Scientist: The target is a replicative helicase loader/inhibitor from Priestia.

Target sequence: MKKIEVIDLLDHLSRIYLGRFKPDERTLDAWYFHLASEKKDEIFNNLKAYVAINKFPPVVSDLLSNQSNLRYFDFDKNFSSGGLDNESKD

Starting nanobody, numbered sequentially along the chain: QVQLQESGGGLVQAGGSLRLSCAASGSTISNYPVGWYRQAPGKQRELVAVIGPRFTYLADSVKGRFTISRDNAKNTVYLQMDSLRPEDTAVYYCNAIDGFENGLDYWGQGTQVTVSS

Computed backbone of the complex, before any changes:
Amino acid sequence: MKKIEVIDLLDHLSRIYLGRFKPDERTLDAWYFHLASEKKDEIFNNLKAYVAINKFPPVVSDLLSNQSNLRYFDFDKNFSSGGLDNESKD
Amino acid sequence: QVQLQESGGGLVQAGGSLRLSCAASGSTISNYPVGWYRQAPGKQRELVAVIGPRFTYLADSVKGRFTISRDNAKNTVYLQMDSLRPEDTAVYYCNAIDGFENGLDYWGQGTQVTVSS
């Protein structure tokens, strides 16, 4: 994601959660560190889904596609390969 | 659709000031982030400043010297550039994005800023 897109995301959260989410420049730096390698469309779609049902602002990990990773980590990866995912990529 | 027009560039002595304008037409930009980028000859385009509806960002290289502001009545974003240095010489581009509704990414044509020593 571009930095301006992360700013767009943080601004949108500020609008939705009002006084519960107050990003500053350090918030931008921290979120950009985790989101820079992510795809914009995936993160914005995750945000839309999250804010539809949650009363409290997300942390950055709530917007990552890691819900599938948590399922992998808890079931498939811990039993099949000794901890880490080593499956071949396509 | 949105059209962006930059203005206010020119030649200025080091230590001087310029104010760039990014005027939008076609739709209001008051709810979208608007950024200023610059590109010096032989360098990559870099983000200088962003203004969202509630949030601003300034690159470290321009903090304390540049200010970004918005006039919603004129549908215009301003970059106030003070204490200009020769290394601020670049073409400055205005960019507006709408990542939520339309995935839109609008660019102006650019305005030249030249800072003489």
């Amino acid at each position: 994601m571009k930095k301006i897109e992360v700013i767009d995301l943080l601004d949108h959260l500020s609008r939705i959660y009002l006084g519960r989410f107050k990003p500053d420049e350090r918030t931008l730096d921290a979120w950009y560190f985790h989101l820079a390698s992510e795809k914009k469309d995936e993160i914005f779609n995750n945000l839309k889904a999250y804010v539809a049902i949650n009363k409290f602002p997300p942390v950055v990990s709530d917007l990552l596609s890691n819900q599938s990773n948590l399922r992998y980590f808890d079931f498939d990866k811990n039993f099949s390969s000794g901890g880490l995912d080593n499956e071949s990529k396509d | 659709q949105v059209q962006l027009q930059e203005s206010g560039g020119g030649l200025v002595q080091a230590g001087g000031s310029l104010r760039l304008s990014c005027a939008a037409s076609g739709s209001t930009i008051s709810n979208y982030p608007v950024g200023w980028y610059r590109q010096a000859p032989g360098k990559q385009r870099e983000l200088v400043a962003v203004i969202g509806p509630r949030f601003t960002y300034l690159a470290d290289s321009v903090k304390g010297r540049f200010t970004i502001s918005r006039d919603n009545a004129k549908n215009t974003v301003y970059l106030q550039m003070d204490s200009l240095r020769p290394e601020d010489t670049a073409v400055y581009y205005c960019n507006a994005i709408d990542g939520f509704e339309n995935g839109l990414d609008y660019w102006g044509q650019g305005t030249q800023v030249t800072v003489s020593s």

Colleague: The structures and every change in binding come from computation, not measurement.

Scientist: Can p.Gly52Leu, in the binder's CDR2, be regarded as beneficial for engaging the target?

Colleague: No, it is predicted to be inconsequential. The starting design has no reliable pose. In the mutant, Leu52 rests against the target's Asp8 and Asp11, but a hydrocarbon side chain cannot hydrogen bond with those carboxylates, which may be why the contact earns nothing. The starting design remains the current lead.

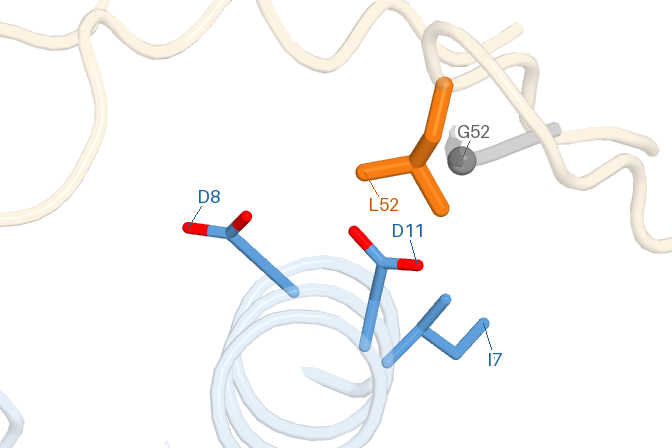
Binder mutation p.Gly52Leu near target Ile7, Asp8 and Asp11, with the old side chain gray, the new one orange and target residues blue. Here and below, any dashes link polar atoms that lie close in one sampled model; the description keeps to bonds found in a majority of the models.

Scientist: Up, down or flat: predicted binding after p.Gly52Asn?

Colleague: Flat. Asparagine can donate hydrogen bonds, but neither this mutant nor the current lead settles into a dependable pose, so I can't assign it a partner. Gly52 stays.

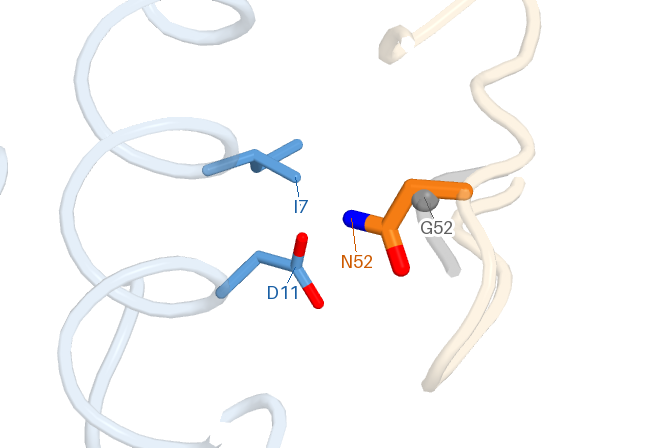
Binder mutation p.Gly52Asn with target Ile7 and Asp11.

Scientist: Is the expected effect of p.Phe55Gly, also in CDR2, on affinity positive, negative or null?

Colleague: Negative. The binder's placement is uncertain before and after, so contacts can't explain it. Glycine removes a large nonpolar side chain and loosens the backbone, and either could be costly.

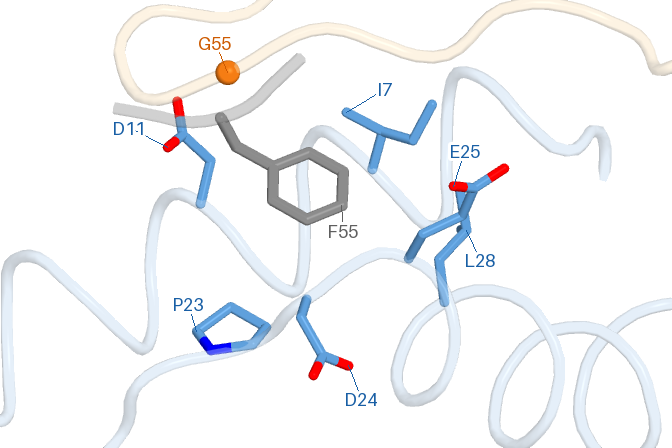
Binder mutation p.Phe55Gly with target Ile7, Asp11, Pro23, Glu25 and Leu28.

Scientist: In CDR3, is p.Phe100Asp harmful or helpful?

Colleague: Harmful, the prediction says. An aromatic ring gives way to a short, negatively charged side chain. With no trustworthy pose for either design, I can only suspect that the ring offers something aspartate lacks.

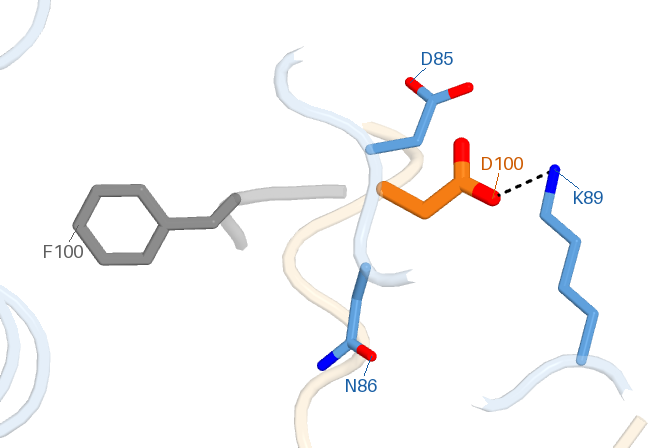
Binder mutation p.Phe100Asp, with the old binder laid onto the new pose, beside target Asp85, Asn86 and Lys89.

Scientist: Would p.Phe100Glu leave the binder holding the target any differently from the current lead?

Colleague: Yes, more weakly in the model. Glutamate reaches one carbon further than aspartate, yet it too loses ground, and the pose stays unresolved. The two results suggest that an acid is a poor substitute for the binder's Phe100.

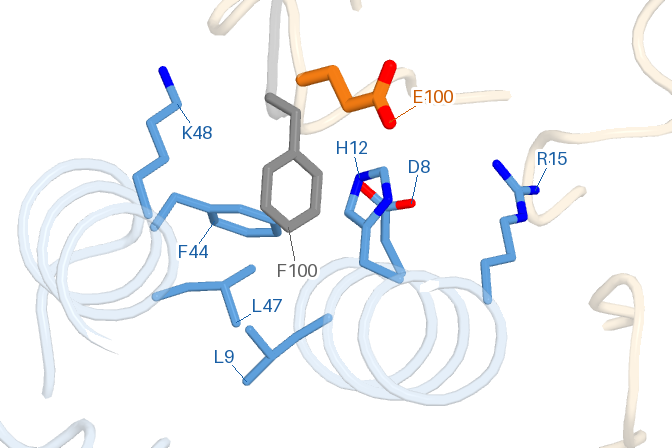
Binder mutation p.Phe100Glu with target His12, Phe44, Leu47 and Lys48.

Scientist: Can p.Phe55Arg be counted as beneficial?

Colleague: No, it is computed to be detrimental. Again there is no firm pose to read. Arginine keeps plenty of bulk while adding positive charge, so size alone seems not to be what binder position 55 needs. The starting design still leads.

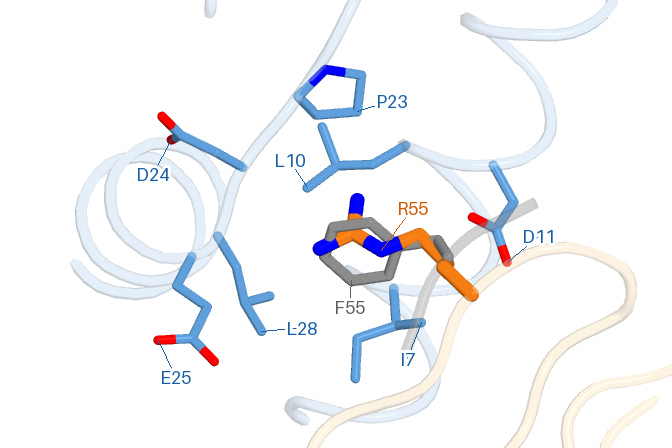
Binder mutation p.Phe55Arg with target Ile7, Leu10, Asp11, Glu25 and Leu28.

Scientist: And after p.Phe55Ile, is predicted binding up, down or flat?

Colleague: Up, by a large margin. Where the placement was uncertain, the binder's Ile55 now nestles against the target's Ile7, Leu10, Pro23 and Leu28, a nonpolar patch.

Scientist: How does that square with the other residues tried there?

Colleague: My inference is that the patch prefers a compact, branched hydrocarbon. Glycine would leave it uncovered, arginine would bring a charge into it, and phenylalanine's flat ring may be the wrong shape. This mutant becomes the current lead.

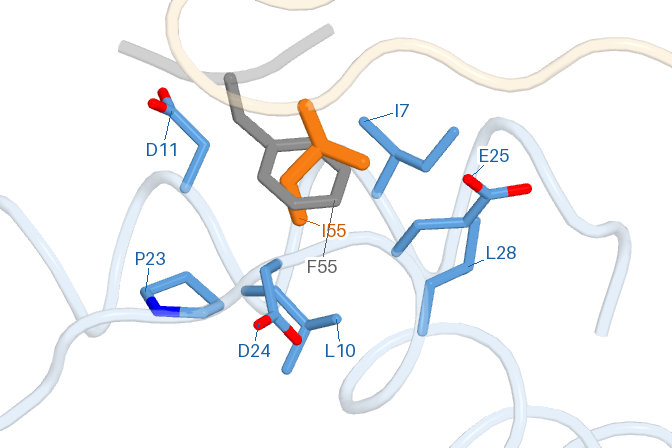
Binder mutation p.Phe55Ile with target Ile7, Leu10, Pro23 and Leu28.

Scientist: On that background, is the effect of p.Phe100Trp positive, negative or null?

Colleague: Null, as modelled. The binder's Phe100 lies against the target's His12, Phe44, Leu47 and Lys48, and makes backbone hydrogen bonds to Asp8 and Lys48. Tryptophan gains the target's Ile16 but gives up Phe44 and the bond to Asp8, keeping the rest. It looks like an even trade between aromatic rings, and Phe100 stays.

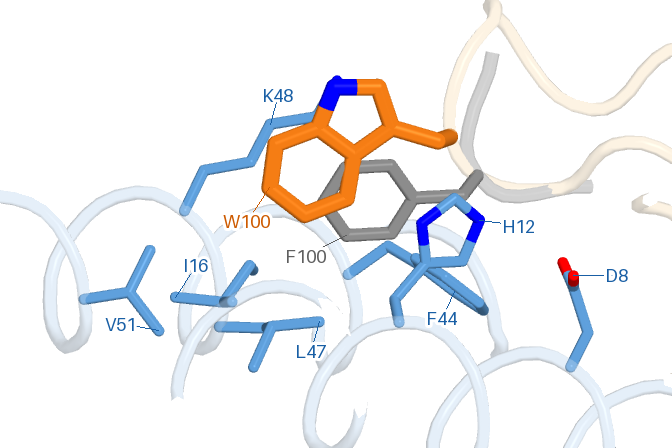
Binder mutation p.Phe100Trp with target Asp8, His12, Ile16, Phe44, Leu47 and Lys48.

Scientist: Next door in CDR3, is p.Gly99Arg harmful or helpful?

Colleague: Harmful, apparently, going by the prediction. The binder's Gly99 makes a backbone hydrogen bond to the target's Asp8. Arginine instead forms a salt bridge with the target's Asp41 and leans on Phe44. Meanwhile the binder's Phe100 trades its own backbone bond to Asp8 for simple packing, and its Arg54 loses a salt bridge to the target's Asp11.

Scientist: So the new salt bridge doesn't cover the losses?

Colleague: Seemingly not, even with the binder's Asp98 no longer near the like charge of the target's Asp8. Glycine probably lets the loop bring its backbone close to that aspartate, and it is retained.

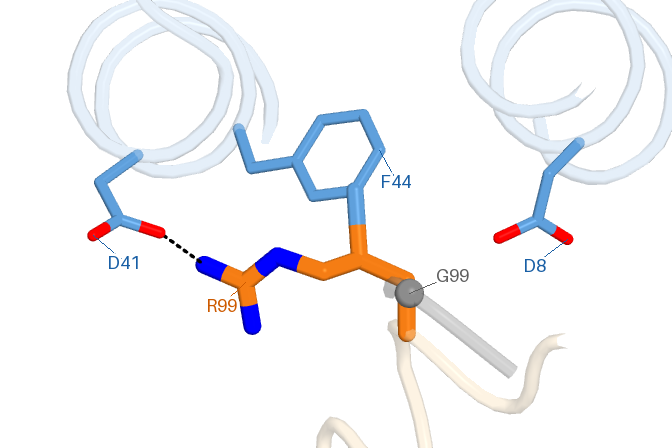
Binder mutation p.Gly99Arg with target Asp8, Asp41 and Phe44.

Scientist: Would p.Asn95Arg, at the base of CDR3, change how the binder holds the target?

Colleague: Yes, it is expected to bind more weakly. Either side chain only grazes the target's Ile4, so the effect seems indirect. The binder's Glu101 gains a hydrogen bond to the target's His12 and a salt bridge to Arg15, but binder Pro33 leaves target Ile4, and binder Arg54 loses its bridge to target Asp11. The long side chain may disturb the surrounding loops. Asn95 stays.

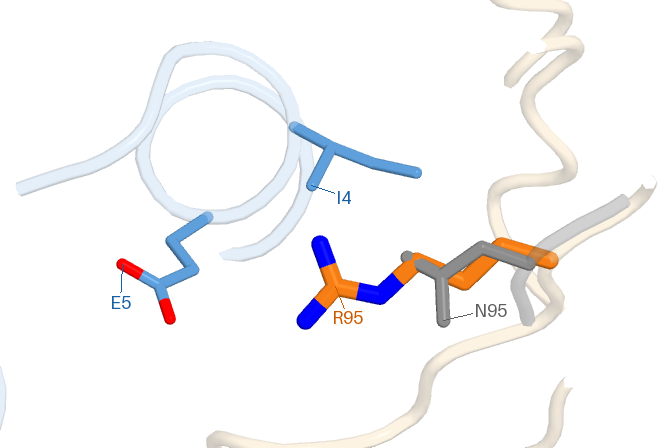
Binder mutation p.Asn95Arg with target Ile4 and Glu5.

Scientist: Back in CDR2, can p.Gly52Thr be regarded as beneficial?

Colleague: Yes, it is predicted to be beneficial. The binder's Gly52 just brushes the target's Ile7, whereas threonine both packs against and hydrogen bonds to the target's Asp11. The binder's Arg54 adds a backbone bond to Asp11 and settles against the target's Arg15, despite their shared charge. It gives up a hydrogen bond to the target's Ser14, while binder Pro33 and Pro53 lose contact with target Ile7 and Asp11, respectively.

Scientist: Why threonine, when leucine and asparagine made no difference?

Colleague: Plausibly its short side chain holds a hydroxyl at just the distance the carboxylate needs. But those two were tried before p.Phe55Ile, so the comparison is imperfect. The current lead is now p.Gly52Thr/p.Phe55Ile.

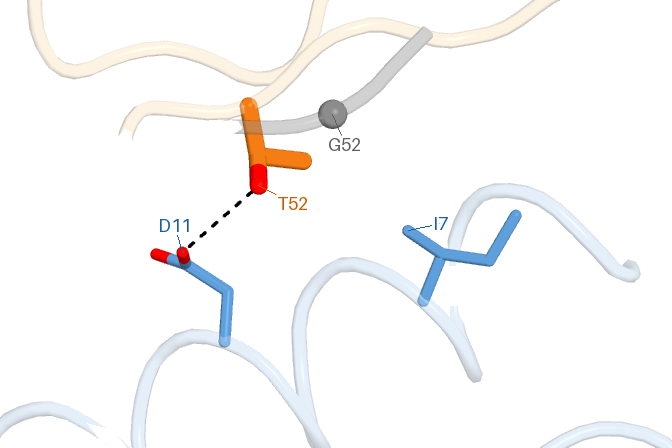
Binder mutation p.Gly52Thr with target Ile7 and Asp11.

Scientist: Up, down or flat: computed binding after p.Pro33Ala, in CDR1?

Colleague: Sharply up. The binder's Pro33 touches the target's Ile4 and Asp8, and alanine keeps only Asp8. The gains come elsewhere: the binder's framework Leu47 reaches target Ile4, its Pro53 meets target Arg15, and its Asp98 hydrogen bonds to target His12. The like-charge approach between binder Arg54 and target Arg15 also disappears.

I infer that removing the rigid proline ring lets the whole binding face seat better along the target's helix. Ala33 joins Thr52 and Ile55 in the current lead.

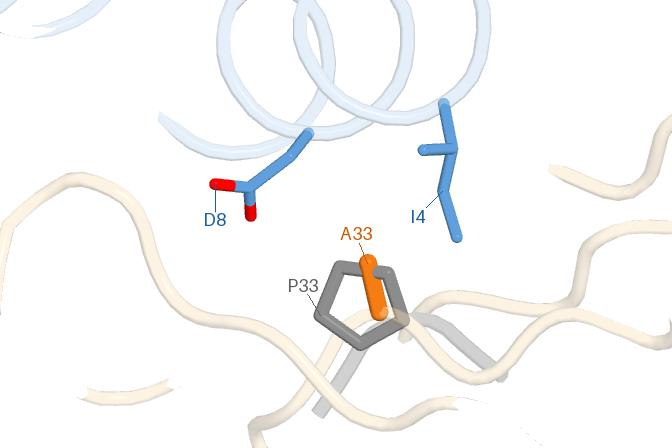
Binder mutation p.Pro33Ala with target Ile4 and Asp8.

Scientist: With Ala33 in place, is the effect of the reversion p.Thr52Gly positive, negative or null?

Colleague: Strongly negative in the prediction. Glycine loses the hydrogen bond to the target's Asp11 and hardly reaches that residue, and binder Leu47 comes off target Ile4. Binder Pro53 moves onto Asp11, binder Ile55 picks up target Pro23, and binder Asp60 escapes the like charge of target Glu25, but these don't compensate. That supports threonine as an anchor on Asp11, and it stays.

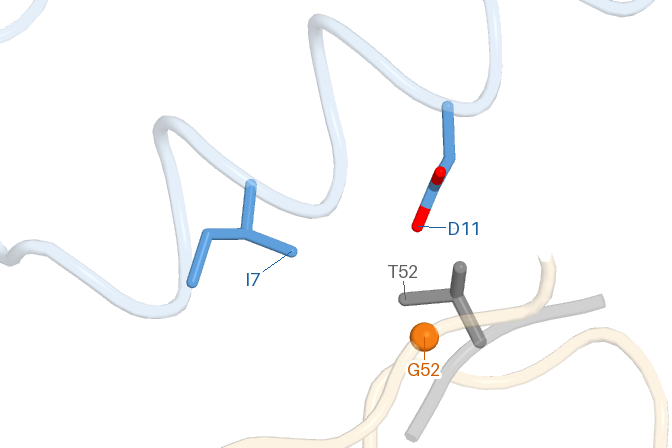
Binder mutation p.Thr52Gly with target Ile7 and Asp11.

Scientist: Is p.Phe100Trp harmful or helpful in the current lead?

Colleague: Neither, according to the model. The binder's Phe100 now covers the target's His12, Ile16, Phe44, Leu47 and Lys48, with a backbone bond to Lys48. Tryptophan keeps all of that except Phe44. The site appears to accept either ring without rewarding the larger, so phenylalanine remains.

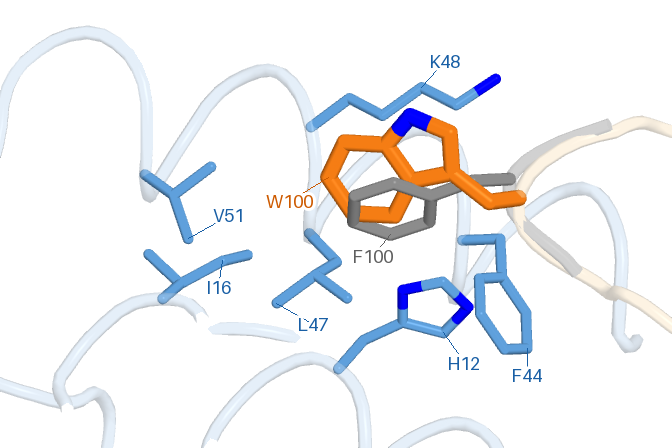
Binder mutation p.Phe100Trp with target His12, Ile16, Phe44, Leu47 and Lys48.

Scientist: Would p.Ile97Asp, in CDR3, bind any differently from the current lead?

Colleague: Yes, far more weakly, the model says. The binder's Ile97 lies across the target's Ile4, Glu5 and Asp8. Aspartate gives up that packing and puts a negative charge near Glu5. Binder Leu47 also loses target Ile4, and binder Phe100 loses target Ile16.

Scientist: Does it gain anything?

Colleague: Asp97 forms a salt bridge with the target's Lys40, binder Asp105 forms one with target Lys2, and binder Ala33 reaches target Ile4. Those seem poor payment for lost nonpolar contact and added repulsion, so Ile97 is kept.

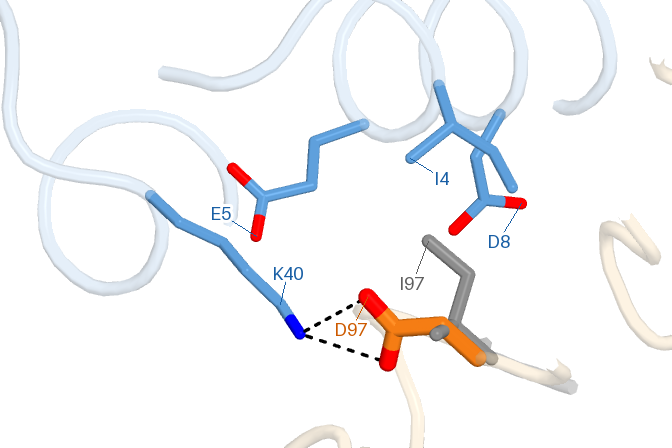
Binder mutation p.Ile97Asp with target Ile4, Glu5, Asp8 and Lys40.

Scientist: Can p.Phe100Asn be regarded as beneficial for engagement?

Colleague: No, it is predicted to be detrimental. Asparagine only skims the target's His12 and Arg15, forfeiting the ring's broad contact and the backbone bond to the target's Lys48. Binder Leu47 and Pro53 lose target Ile4 and Arg15, and binder Arg54 again approaches Arg15's like charge. Asparagine is neutral, so the earlier trouble with acids here probably involved the missing ring as well as any effect of charge.

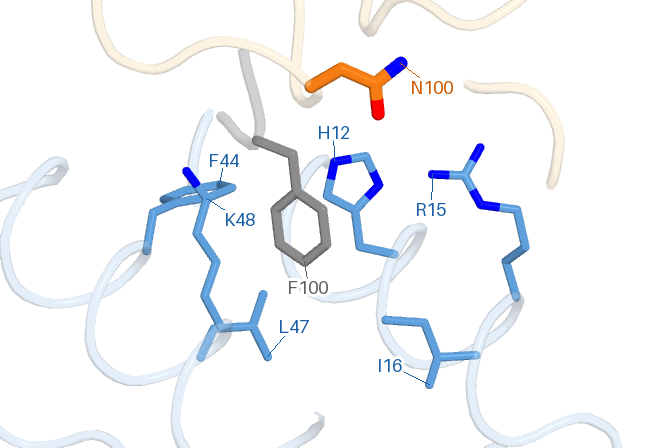
Binder mutation p.Phe100Asn with target His12, Arg15, Ile16, Phe44, Leu47 and Lys48.

Scientist: In CDR1, does p.Gly35Ile send predicted binding up or down, or leave it flat?

Colleague: Down, steeply. The binder's Gly35 scarcely meets the target's Ile4. Isoleucine does pack against it, but the pose shifts. Binder Ala33 loses target Asp8, binder Leu47 loses target Lys3, and binder Arg54 loses its backbone bond to target Asp11. New contacts, including a backbone bond from binder Asn31 to target Arg15, don't make up for that. The added bulk likely pushes the binder out of position, and Gly35 stays.

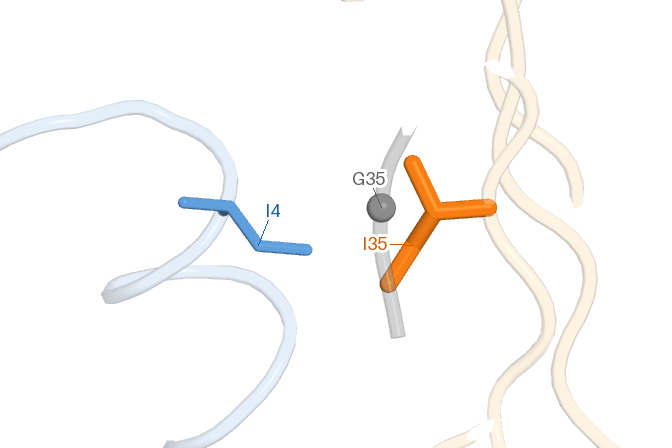
Binder mutation p.Gly35Ile with target Ile4.

Scientist: Is the effect of p.Asn102Gln, in CDR3, positive, negative or null?

Colleague: Null, by the computation. The binder's Asn102 makes only glancing contact with the target's Asp41 and Lys48, and glutamine only with Asp41, so the position looks peripheral. Binder Phe100 does lose target Ile16 and its backbone bond to Lys48, and the contacts don't explain why that costs so little. The current lead is unchanged.

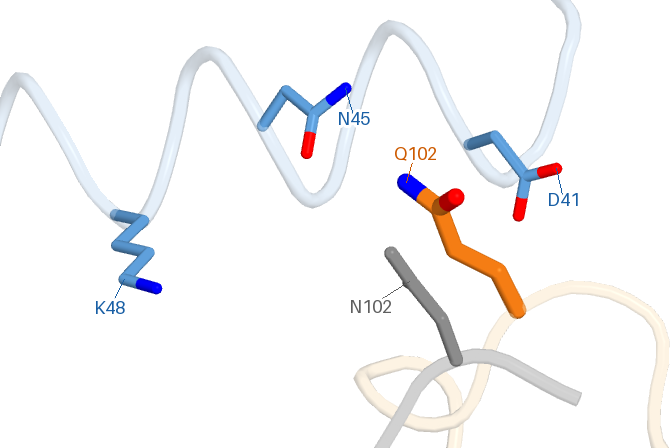
Binder mutation p.Asn102Gln with target Asp41, Asn45 and Lys48.

Scientist: And on the current lead, is p.Phe100Asp harmful or helpful?

Colleague: Harmful in the model, as it was in the starting design. Where phenylalanine fills the site, aspartate makes only faint contact with the target's His12 and Phe44. Binder Leu47, Pro53 and Asp98 lose target Ile4, Arg15 and His12, respectively. Binder Arg54 gains a salt bridge to target Asp11 but sits near Arg15's positive charge. As with asparagine, removing the ring seems to unsettle distant contacts too.

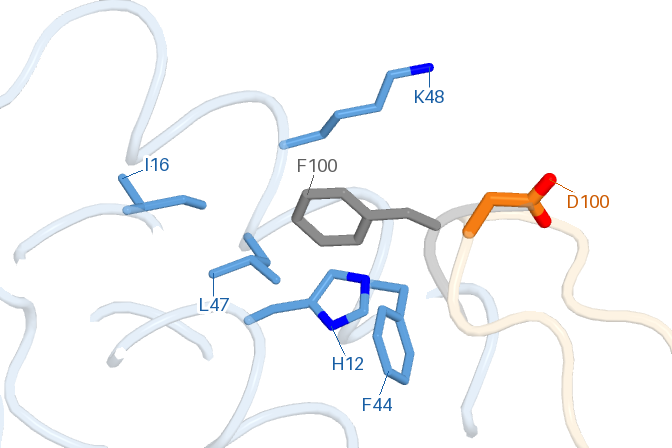
Binder mutation p.Phe100Asp with target His12, Ile16, Phe44, Leu47 and Lys48.

Scientist: Which design comes out best overall?

Colleague: The one carrying p.Pro33Ala/p.Gly52Thr/p.Phe55Ile. It is predicted to bind far better than the starting nanobody, and its interface is modelled with confidence.

Its sequence is: QVQLQESGGGLVQAGGSLRLSCAASGSTISNYAVGWYRQAPGKQRELVAVITPRITYLADSVKGRFTISRDNAKNTVYLQMDSLRPEDTAVYYCNAIDGFENGLDYWGQGTQVTVSS

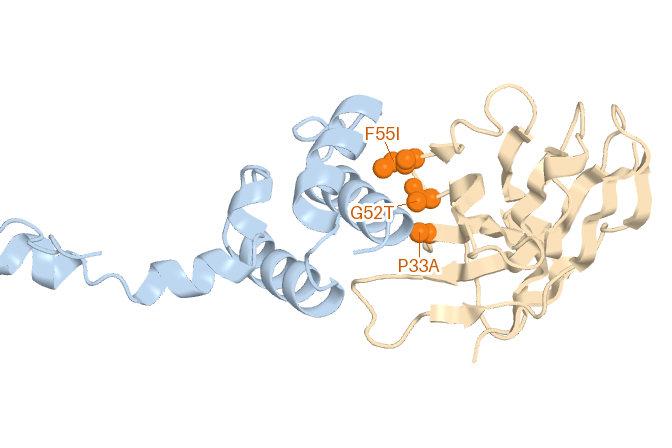
The whole final complex, with the target pale blue, the binder pale orange and the side chains that differ from the start as orange spheres.

Scientist: So what does this target want from a binder?

Colleague: The predictions favor nonpolar cover along the target helix bearing Ile4, Ile7, Asp8, Asp11 and His12, with well-placed hydrogen bonds to its aspartates. Binder position 55 does best with a branched hydrocarbon against target Ile7 and Leu10, and position 97 with isoleucine over target Ile4. Position 100 wants an aromatic ring, phenylalanine or tryptophan, among target His12, Ile16, Leu47 and Lys48. Binder Thr52 offers a hydroxyl to target Asp11, and binder Gly99 a backbone bond to target Asp8. The binder's Leu47, Val50 and Tyr57 add packing around target Lys3, Ile4 and Ile7, though they were never varied.

Scientist: And what should a binder avoid?

Colleague: The predictions favor keeping binder positions 33 and 35 small, with alanine and glycine over proline and isoleucine. They argue against glycine at 52 or 55, arginine at 55, 95 or 99, aspartate at 97, and acids or asparagine at 100. Several mutants gain a salt bridge and are still predicted to bind more weakly, so a new contact has to be weighed against the packing and hydrogen bonds it displaces.